# Designing a minibinder against a bacterial probable Fe(2+)-trafficking protein

Target, the probable Fe(2+)-trafficking protein: MADTVFCVKTQKEGEKLPRPPFPNELGQRIHDSISQDGWRLWIAHSTMLINEFRIDVSSKQGTEFLLKQCEEFFFGEGSELPPDFKPADASEDGEGS

Starting minibinder: SEEESDARERRYRRFMRFFRQLYEKLRDRMSPKDRRLVERVLRRRLSEDEVYDLAELIFEFAVRMLEATSPEEREEAMREFIEKLMELARRILR

This is the structural model for those sequences.
């Protein structure tokens, strides 16, 4: 059975990641306070950032940007999504009908 | 709903395009046999769990590349990524 954690991103209890996603301080913070559901949100968000900004993940600059965004995504002030950002359809039903 | 399905499909296609671009940058470090495995994965419809595993592996690689302080560490990060990618590809294609 998987352990659970109260996820600071989703504001709900969820399954912990089985291990820290990276072997550094940020990875440990994520393991301690982010659920698998929260992590999946970041993975999806990161793919949007990569495509939107044409980020080269094999470069130091691109990776530094992503890692900064990861930290801000989970732990930055105002880490919640902007009220009107991309939402034109954030909720697929609520916006456009 | 149809709109929800369309949005999910667009995100999937964007991710697979990103993965293809990364593969193109790294393919010269792979054997012809390994390249064929990855190309088969690129043509396959991946499940959500498979996409998650792949994306997580890619992000782990990016962080290792960031933390590398020498050419040797960069080469090791690339080698480890390719090894893990081949393991994942074999599971997907099994």
């Amino acid at each position: 059975m998987a352990d659970t954690v109260f996820c600071v991103k989703t504001q709900k209890e969820g399954e912990k990641l089985p291990r820290p996603p990276f072997p550094n301080e940020l990875g440990q913070r994520i393991h301690d306070s982010i659920s698998q559901d929260g992590w999946r949100l970041w993975i999806a968000h990161s793919t949007m950032l990569i495509n939107e900004f044409r980020i080269d993940v094999s470069s130091k600059q691109g990776t530094e940007f992503l890692l900064k965004q990861c930290e801000e995504f989970f732990f930055g002030e105002g880490s919640e999504l902007p009220p009107d950002f991309k939402p034109a359809d954030a909720s697929e039903d609520g916006e456009g009908s | 709903s149809e709109e929800e399905s369309d949005a999910r499909e667009r995100r999937y296609r964007r991710f697979m395009r990103f993965f293809r671009q990364l593969y193109e940058k790294l393919r010269d470090r792979m054997s012809p046999k390994d390249r064929r495995l990855v190309e088969r994965v690129l043509r396959r419809r991946l499940s959500e769990d498979e996409v998650y595993d792949l994306a997580e592996l890619i992000f782990e690689f990016a962080v290792r590349m960031l933390e590398a302080t020498s050419p040797e560490e960069r080469e090791e990060a690339m080698r480890e990524f390719i090894e893990k990618l081949m393991e994942l590809a074999r599971r997907i294609l099994r």

All structures and binding effects here were computed, and none was observed in an experiment.

## Mutant 1: E3A

The binder carrying E3A was predicted to match the starting design. Neither glutamate nor alanine made steady target contact from this spot early in helix 1, so the starting design remained the incumbent.

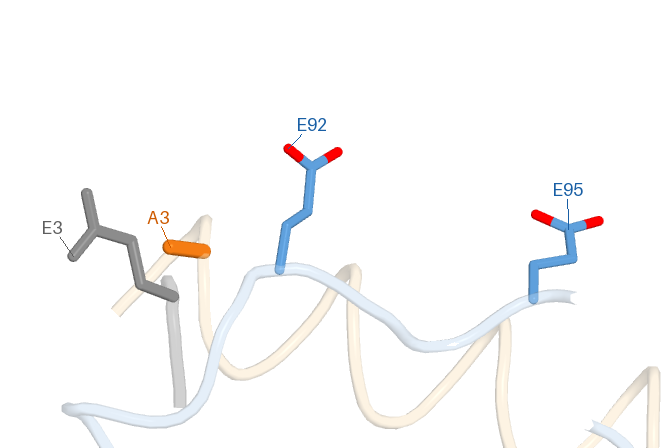
E3A near target E92 and E95, with the old side chain gray, the new one orange and target residues blue. Only one of the repeated predictions is pictured each time, with dashes for its possible hydrogen bonds; the text follows the consensus of the predictions, so the two can differ.

## Mutant 2: D49R+A62G+E67A

Following D49R+A62G+E67A, the target was predicted to be bound worse than by the incumbent, and the model found no reliable placement. In helix 3, D49 had formed a salt bridge with target R40, A62 had rested against target T63 with a backbone hydrogen bond, and E67 had hydrogen-bonded to target N24. Charge repulsion or a helix loosened by glycine could have hurt, but the effects were not separated.

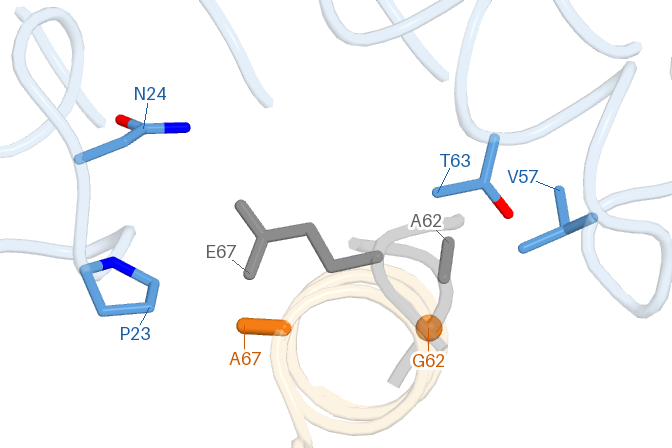
A62G and E67A with target P23, N24, V57 and T63.

## Mutant 3: R10Y+L22M+K25V

Predicted affinity was lower for R10Y+L22M+K25V, with an uncertain binding mode. In helix 1, R10 had only grazed target D89, while L22 had leaned on target V57 and K25 had paired with target D56. Valine cannot keep that salt bridge, though any of the three substitutions could have been responsible.

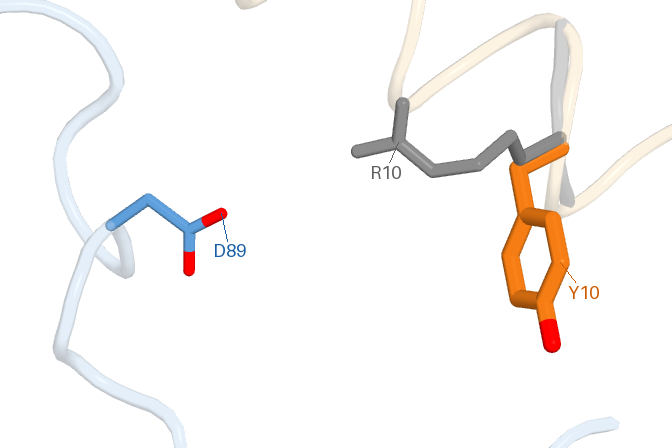
R10Y, laid onto the earlier design's pose, near target D89.

## Mutant 4: Y52E

Y52E stabilized the modelled complex and became the incumbent. The helix 3 tyrosine had lain against target R40, and glutamate formed a salt bridge with it instead. That charge pairing probably outweighed the losses elsewhere: binder D49's bridge to the same arginine, L22's contact with target V57 and A62's hydrogen bond to target T63.

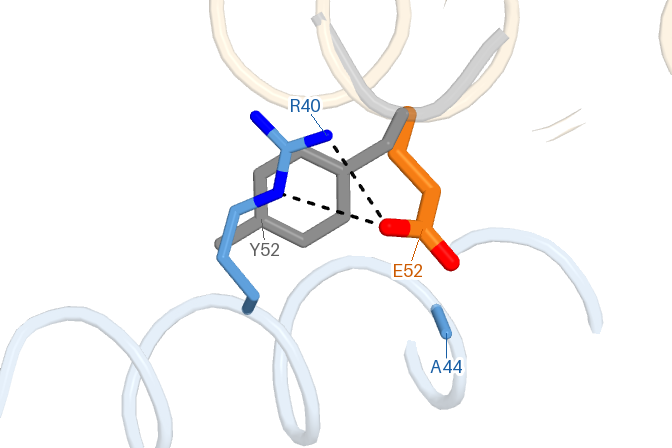
Y52E with target R40 and A44, the old binder laid onto the new pose.

## Mutant 5: K25T+E56Y+I58L

With K25T+E56Y+I58L, the binder was predicted to fall far short of the incumbent and could not be docked with confidence. K25 had been bridging to target D56. In helix 3, E56 had hydrogen-bonded to target W39, paired with R40 and touched I43, while binder I58 had sat against target V57. Two charged partners disappeared at once, a plausible but unisolated cause.

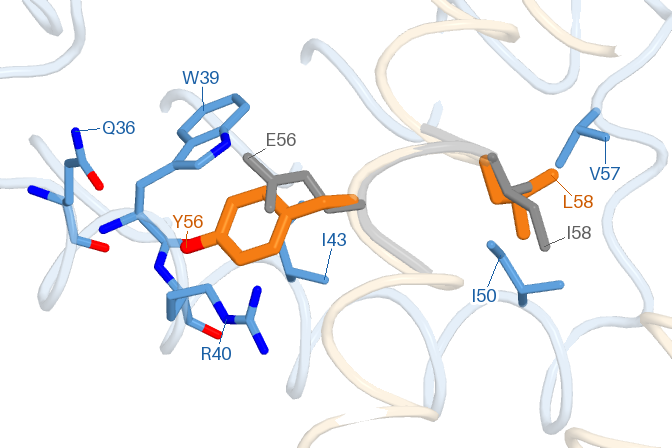
E56Y and I58L, laid onto the earlier design's pose, with target W39, R40, I43 and V57.

## Mutant 6: F59E

After F59E, the target was expected to be bound far worse, and no dependable pose emerged. The phenylalanine had reached from helix 3 into a pocket of target F22, W39, W42 and L66. Burying a carboxylate among such oily side chains strips away its water with little compensation, which likely explained the drop.

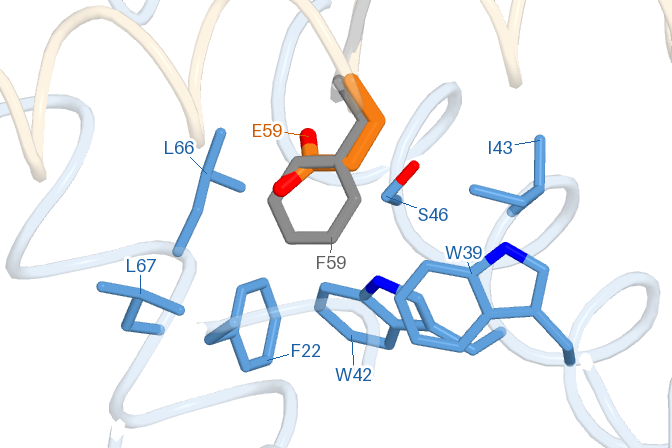
F59E, laid onto the earlier design's pose, with target F22, W39, W42 and L66.

## Mutant 7: A7L+E56D+E67N

The A7L+E56D+E67N mutant had far lower predicted affinity and an unreliable pose. Neither A7 nor E67 had made steady target contact in the incumbent, whereas E56 had engaged target W39, R40 and I43. Those contacts alone could not identify which substitution mattered.

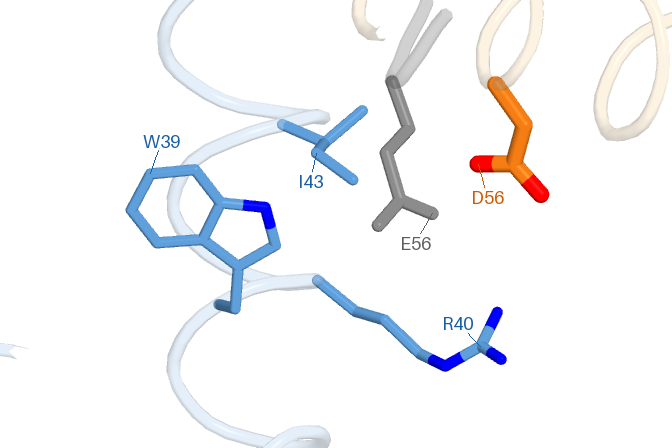
E56D with target W39, R40 and I43.

## Mutant 8: Q21K+R29S+E60I

Q21K+R29S+E60I greatly stabilized the predicted complex and took over as incumbent. Helix 1 positions 21 and 29 made no steady target contact before or after. In helix 3, E60 had made none either, but isoleucine settled against target W39. Covering that aromatic ring may have helped, although the three substitutions share the credit.

Elsewhere, binder E52 gained contact with target I43, binder F18 left target I50, and binder R14 came near the like-charged target R54.

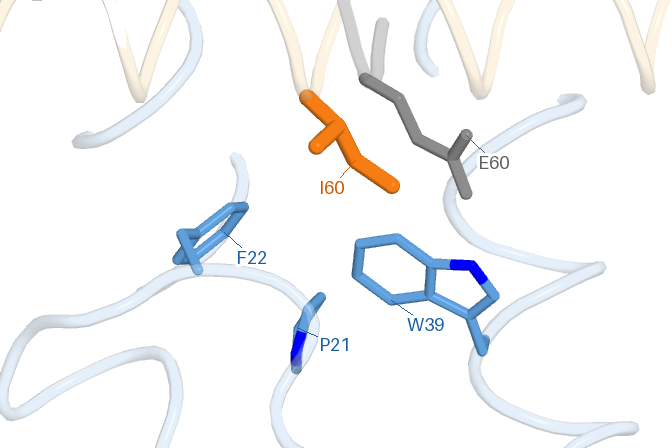
E60I with target P21, F22 and W39.

## Mutant 9: F18S

The binder carrying F18S outperformed the incumbent in the prediction and replaced it. The helix 1 phenylalanine had pressed against target V57, whereas serine only brushed I50, I55 and V57. Meanwhile, binder L22 and K25 gained contact with target S58. Removing the bulky ring may have let the helix sit more comfortably along this loop.

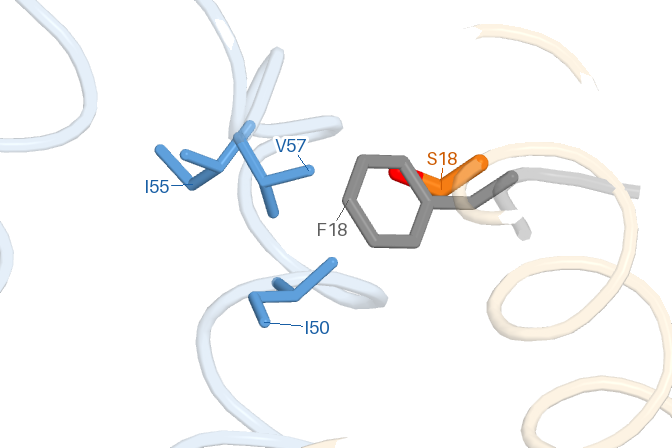
F18S with target I50, I55 and V57.

## Mutant 10: K25R

Following K25R, the target was predicted to be bound about as well as before, so lysine stayed. Arginine preserved the salt bridge to target D56 and the contacts with S58, adding a hydrogen bond to the S58 backbone. Either long, positive side chain seemed to suit the site.

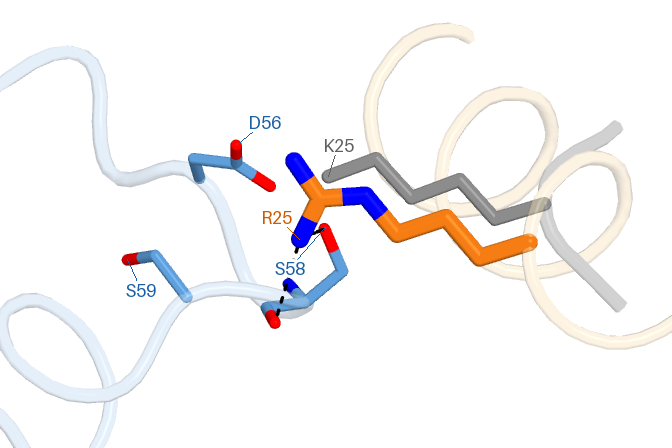
K25R with target D56, S58 and S59.

## Mutant 11: E67D

Computed affinity was similar for E67D, and the incumbent stood. In that design, E67 hydrogen-bonded to target N24, and the shorter aspartate did too, suggesting that exact reach mattered little here.

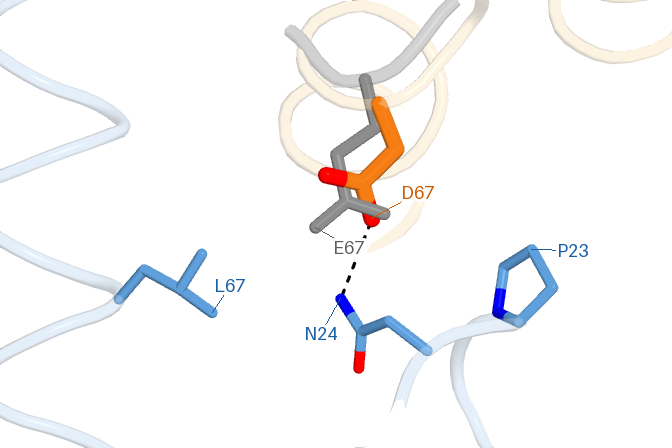
E67D with target P23, N24 and L67.

## Mutant 12: F15I+A55L+E67N

F15I+A55L+E67N stabilized the modelled complex and became the incumbent. F15 had lacked steady contact, but isoleucine reached from helix 1 to target T47 and I50. In helix 3, A55 had only skimmed target I43 and T47, while leucine fitted against T47, I50 and V57. Asparagine at 67 gave up the hydrogen bond to target N24, barely reaching it.

Binder S18 also gained hydrogen bonds to target D56 and the V57 backbone. Binder R14 traded target N51 for I50, while binder L22 lost its contact and K25 its hydrogen bond with target S58. Better filling of the nonpolar patch around I50 was a likely benefit, though no substitution was tested alone.

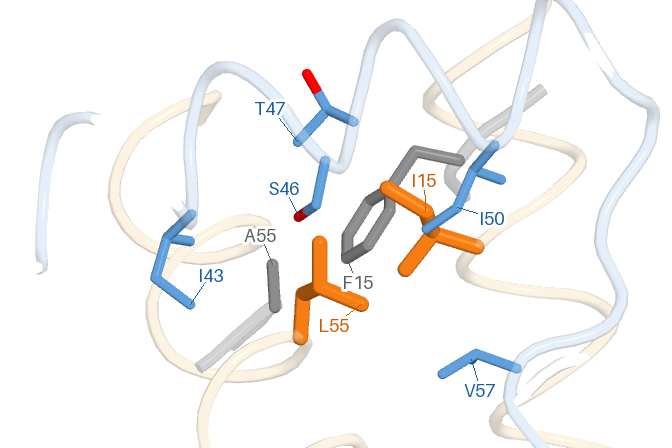
A55L and F15I with target T47, I50 and V57.

## Mutant 13: I60V

With I60V, the binder was predicted to perform on a par with the incumbent, which was kept. Isoleucine had rested on target P21 and W39, while valine only grazed these and F22. Snug contact here was apparently dispensable.

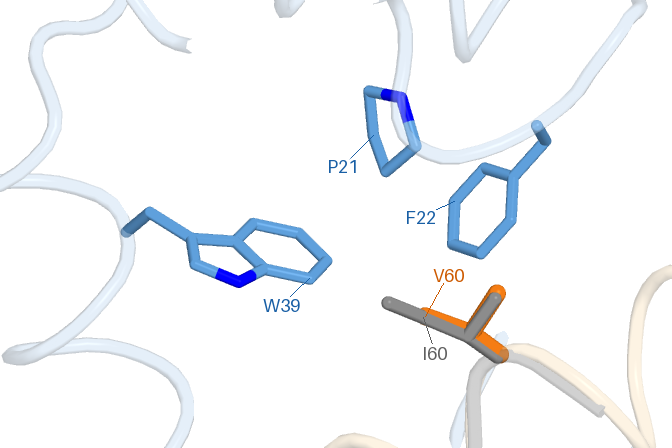
I60V with target P21, F22 and W39.

## Mutant 14: E4D+R14H+K84M

After E4D+R14H+K84M, the target was expected to be bound far worse. Position 4 made no steady contact either way. In helix 1, R14 had lain against target I50 and R54, and histidine kept both while hydrogen-bonding to the backbones of I50 and I55. In helix 4, methionine removed K84's positive charge from beside target R19.

Those changes looked favorable, as did a regained salt bridge from binder E52 to target R40. However, binder I15 lost target I50, and S18 lost both hydrogen bonds. That may have contributed, but the contacts did not clearly explain so large a drop.

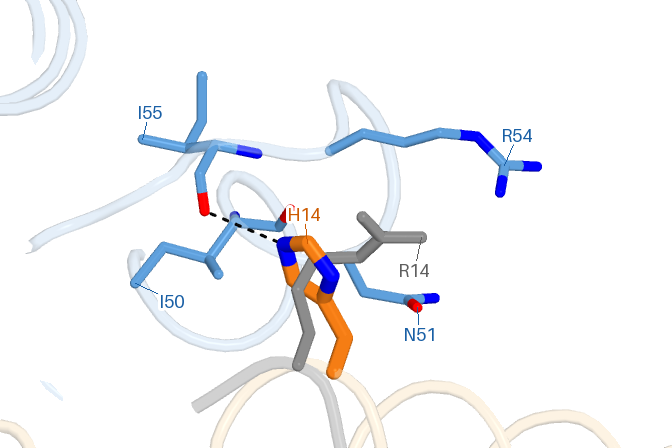
R14H with target I50, N51, R54 and I55.

## Mutant 15: V63N

Predicted affinity was lower for V63N, so valine stayed. Both side chains reached from helix 3 to target F22 and L67. With the neighbors unchanged, the likely cost was placing a polar amide against a nonpolar surface.

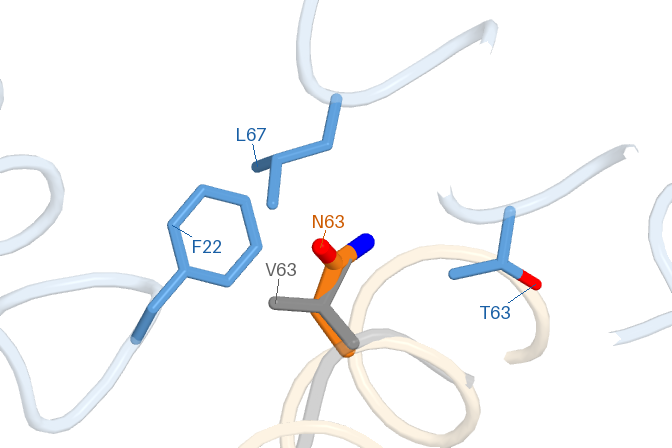
V63N with target F22, T63 and L67.

## Mutant 16: L66E

L66E left the modelled complex about as stable as before and was not adopted. The helix 3 leucine had lain against target K60 and E64. Glutamate formed a salt bridge with K60 but sat close to the negative E64, so attraction and repulsion may have cancelled. Binder F59 also lost target C70, and binder R64 lost target P23.

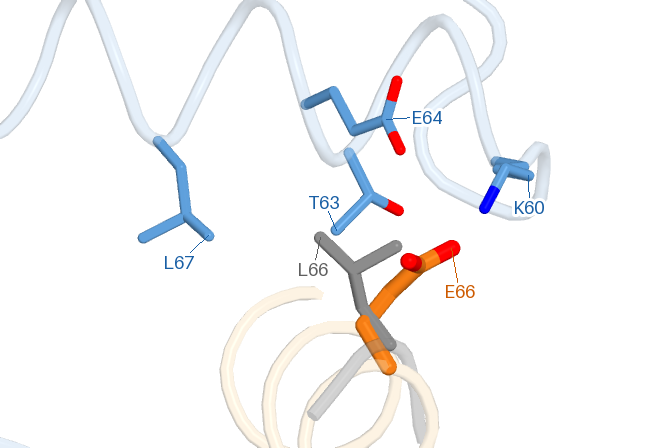
L66E with target K60, T63, E64 and L67.

## Mutant 17: A7N+R11I+F59I

The binder carrying A7N+R11I+F59I was predicted to match the incumbent, which remained in place. In helix 1, A7 had barely reached target N51, whereas asparagine hydrogen-bonded to it, as did binder R10. Isoleucine at 11 kept arginine's contacts with target T47 and N51 but lost M48, and binder I15 lost target T47.

At 59, isoleucine retained target F22 and L66 while giving up W39, W42, L67 and C70. Compared with F59E, this suggested that the pocket tolerated a smaller hydrophobe better than a charge, although gains in helix 1 could have masked a cost.

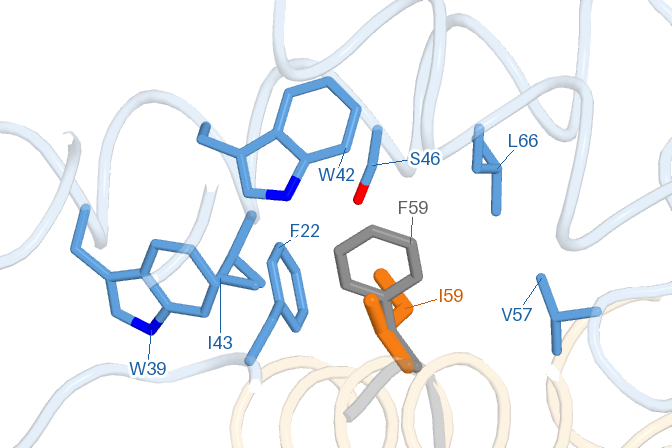
F59I with target F22, W39, W42 and L66.

## Mutant 18: E56D

Following E56D, the target was predicted to be bound about equally well, and glutamate was retained. Aspartate kept the hydrogen bond to target W39 and the contact with I43, but no longer rested against W39. Binder R64 left target P23 and approached the like-charged R19, while binder K84 moved away from R19.

Both E56D and E67N from mutant 7 had thus been tolerated in later designs, so that earlier drop may have reflected A7L, the combination or the different background.

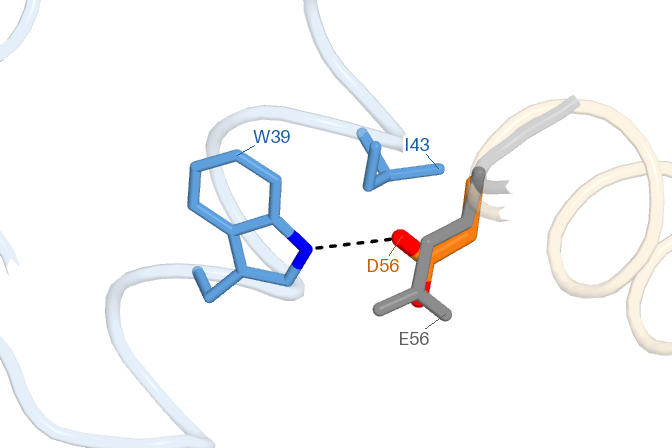
E56D with target W39 and I43.

## The best design

Mutant 12 was the best overall, carrying F15I+F18S+Q21K+R29S+Y52E+A55L+E60I+E67N. It had a confidently modelled interface and was predicted to bind far better than the starting design.

Final sequence: SEEESDARERRYRRIMRSFRKLYEKLRDSMSPKDRRLVERVLRRRLSEDEVEDLLELIFIFAVRMLNATSPEEREEAMREFIEKLMELARRILR

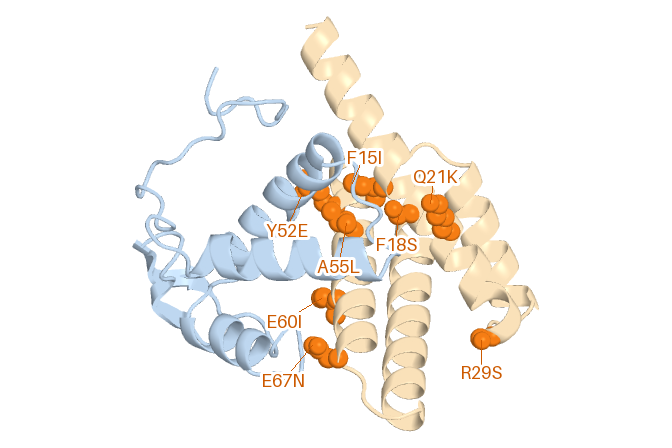
The final complex, with the target pale blue, the binder pale orange and side chains that differ from the start as orange spheres.

## What this target wants

The predictions favored a hydrophobic core on binder helix 3. Position 59 needed a nonpolar side chain for the pocket around target F22, W39, W42 and L66, and valine suited position 63, against target F22 and L67. Isoleucine or valine served at 60, beside target W39. Binder I15 and L55, introduced together, covered a second patch spanning target T47, I50 and V57.

Around that core, the models preferred polar residues. Serine beat phenylalanine at binder position 18 and eventually hydrogen-bonded to the target's D56–V57 loop. Either acid worked at 56, hydrogen-bonding to target W39. Glutamate beat tyrosine at 52, though it ended up against target I43 and A44 without its R40 salt bridge. In the final model, binder K21 paired with target D56, and binder E80 with target R19. Positions 3, 66 and 67 accepted some variation.

The predictions argued against a negative charge at 59, a polar amide at 63 and a bulky ring at 18. They also cautioned against judging a design by added bonds, since new hydrogen bonds and salt bridges often came with no predicted gain.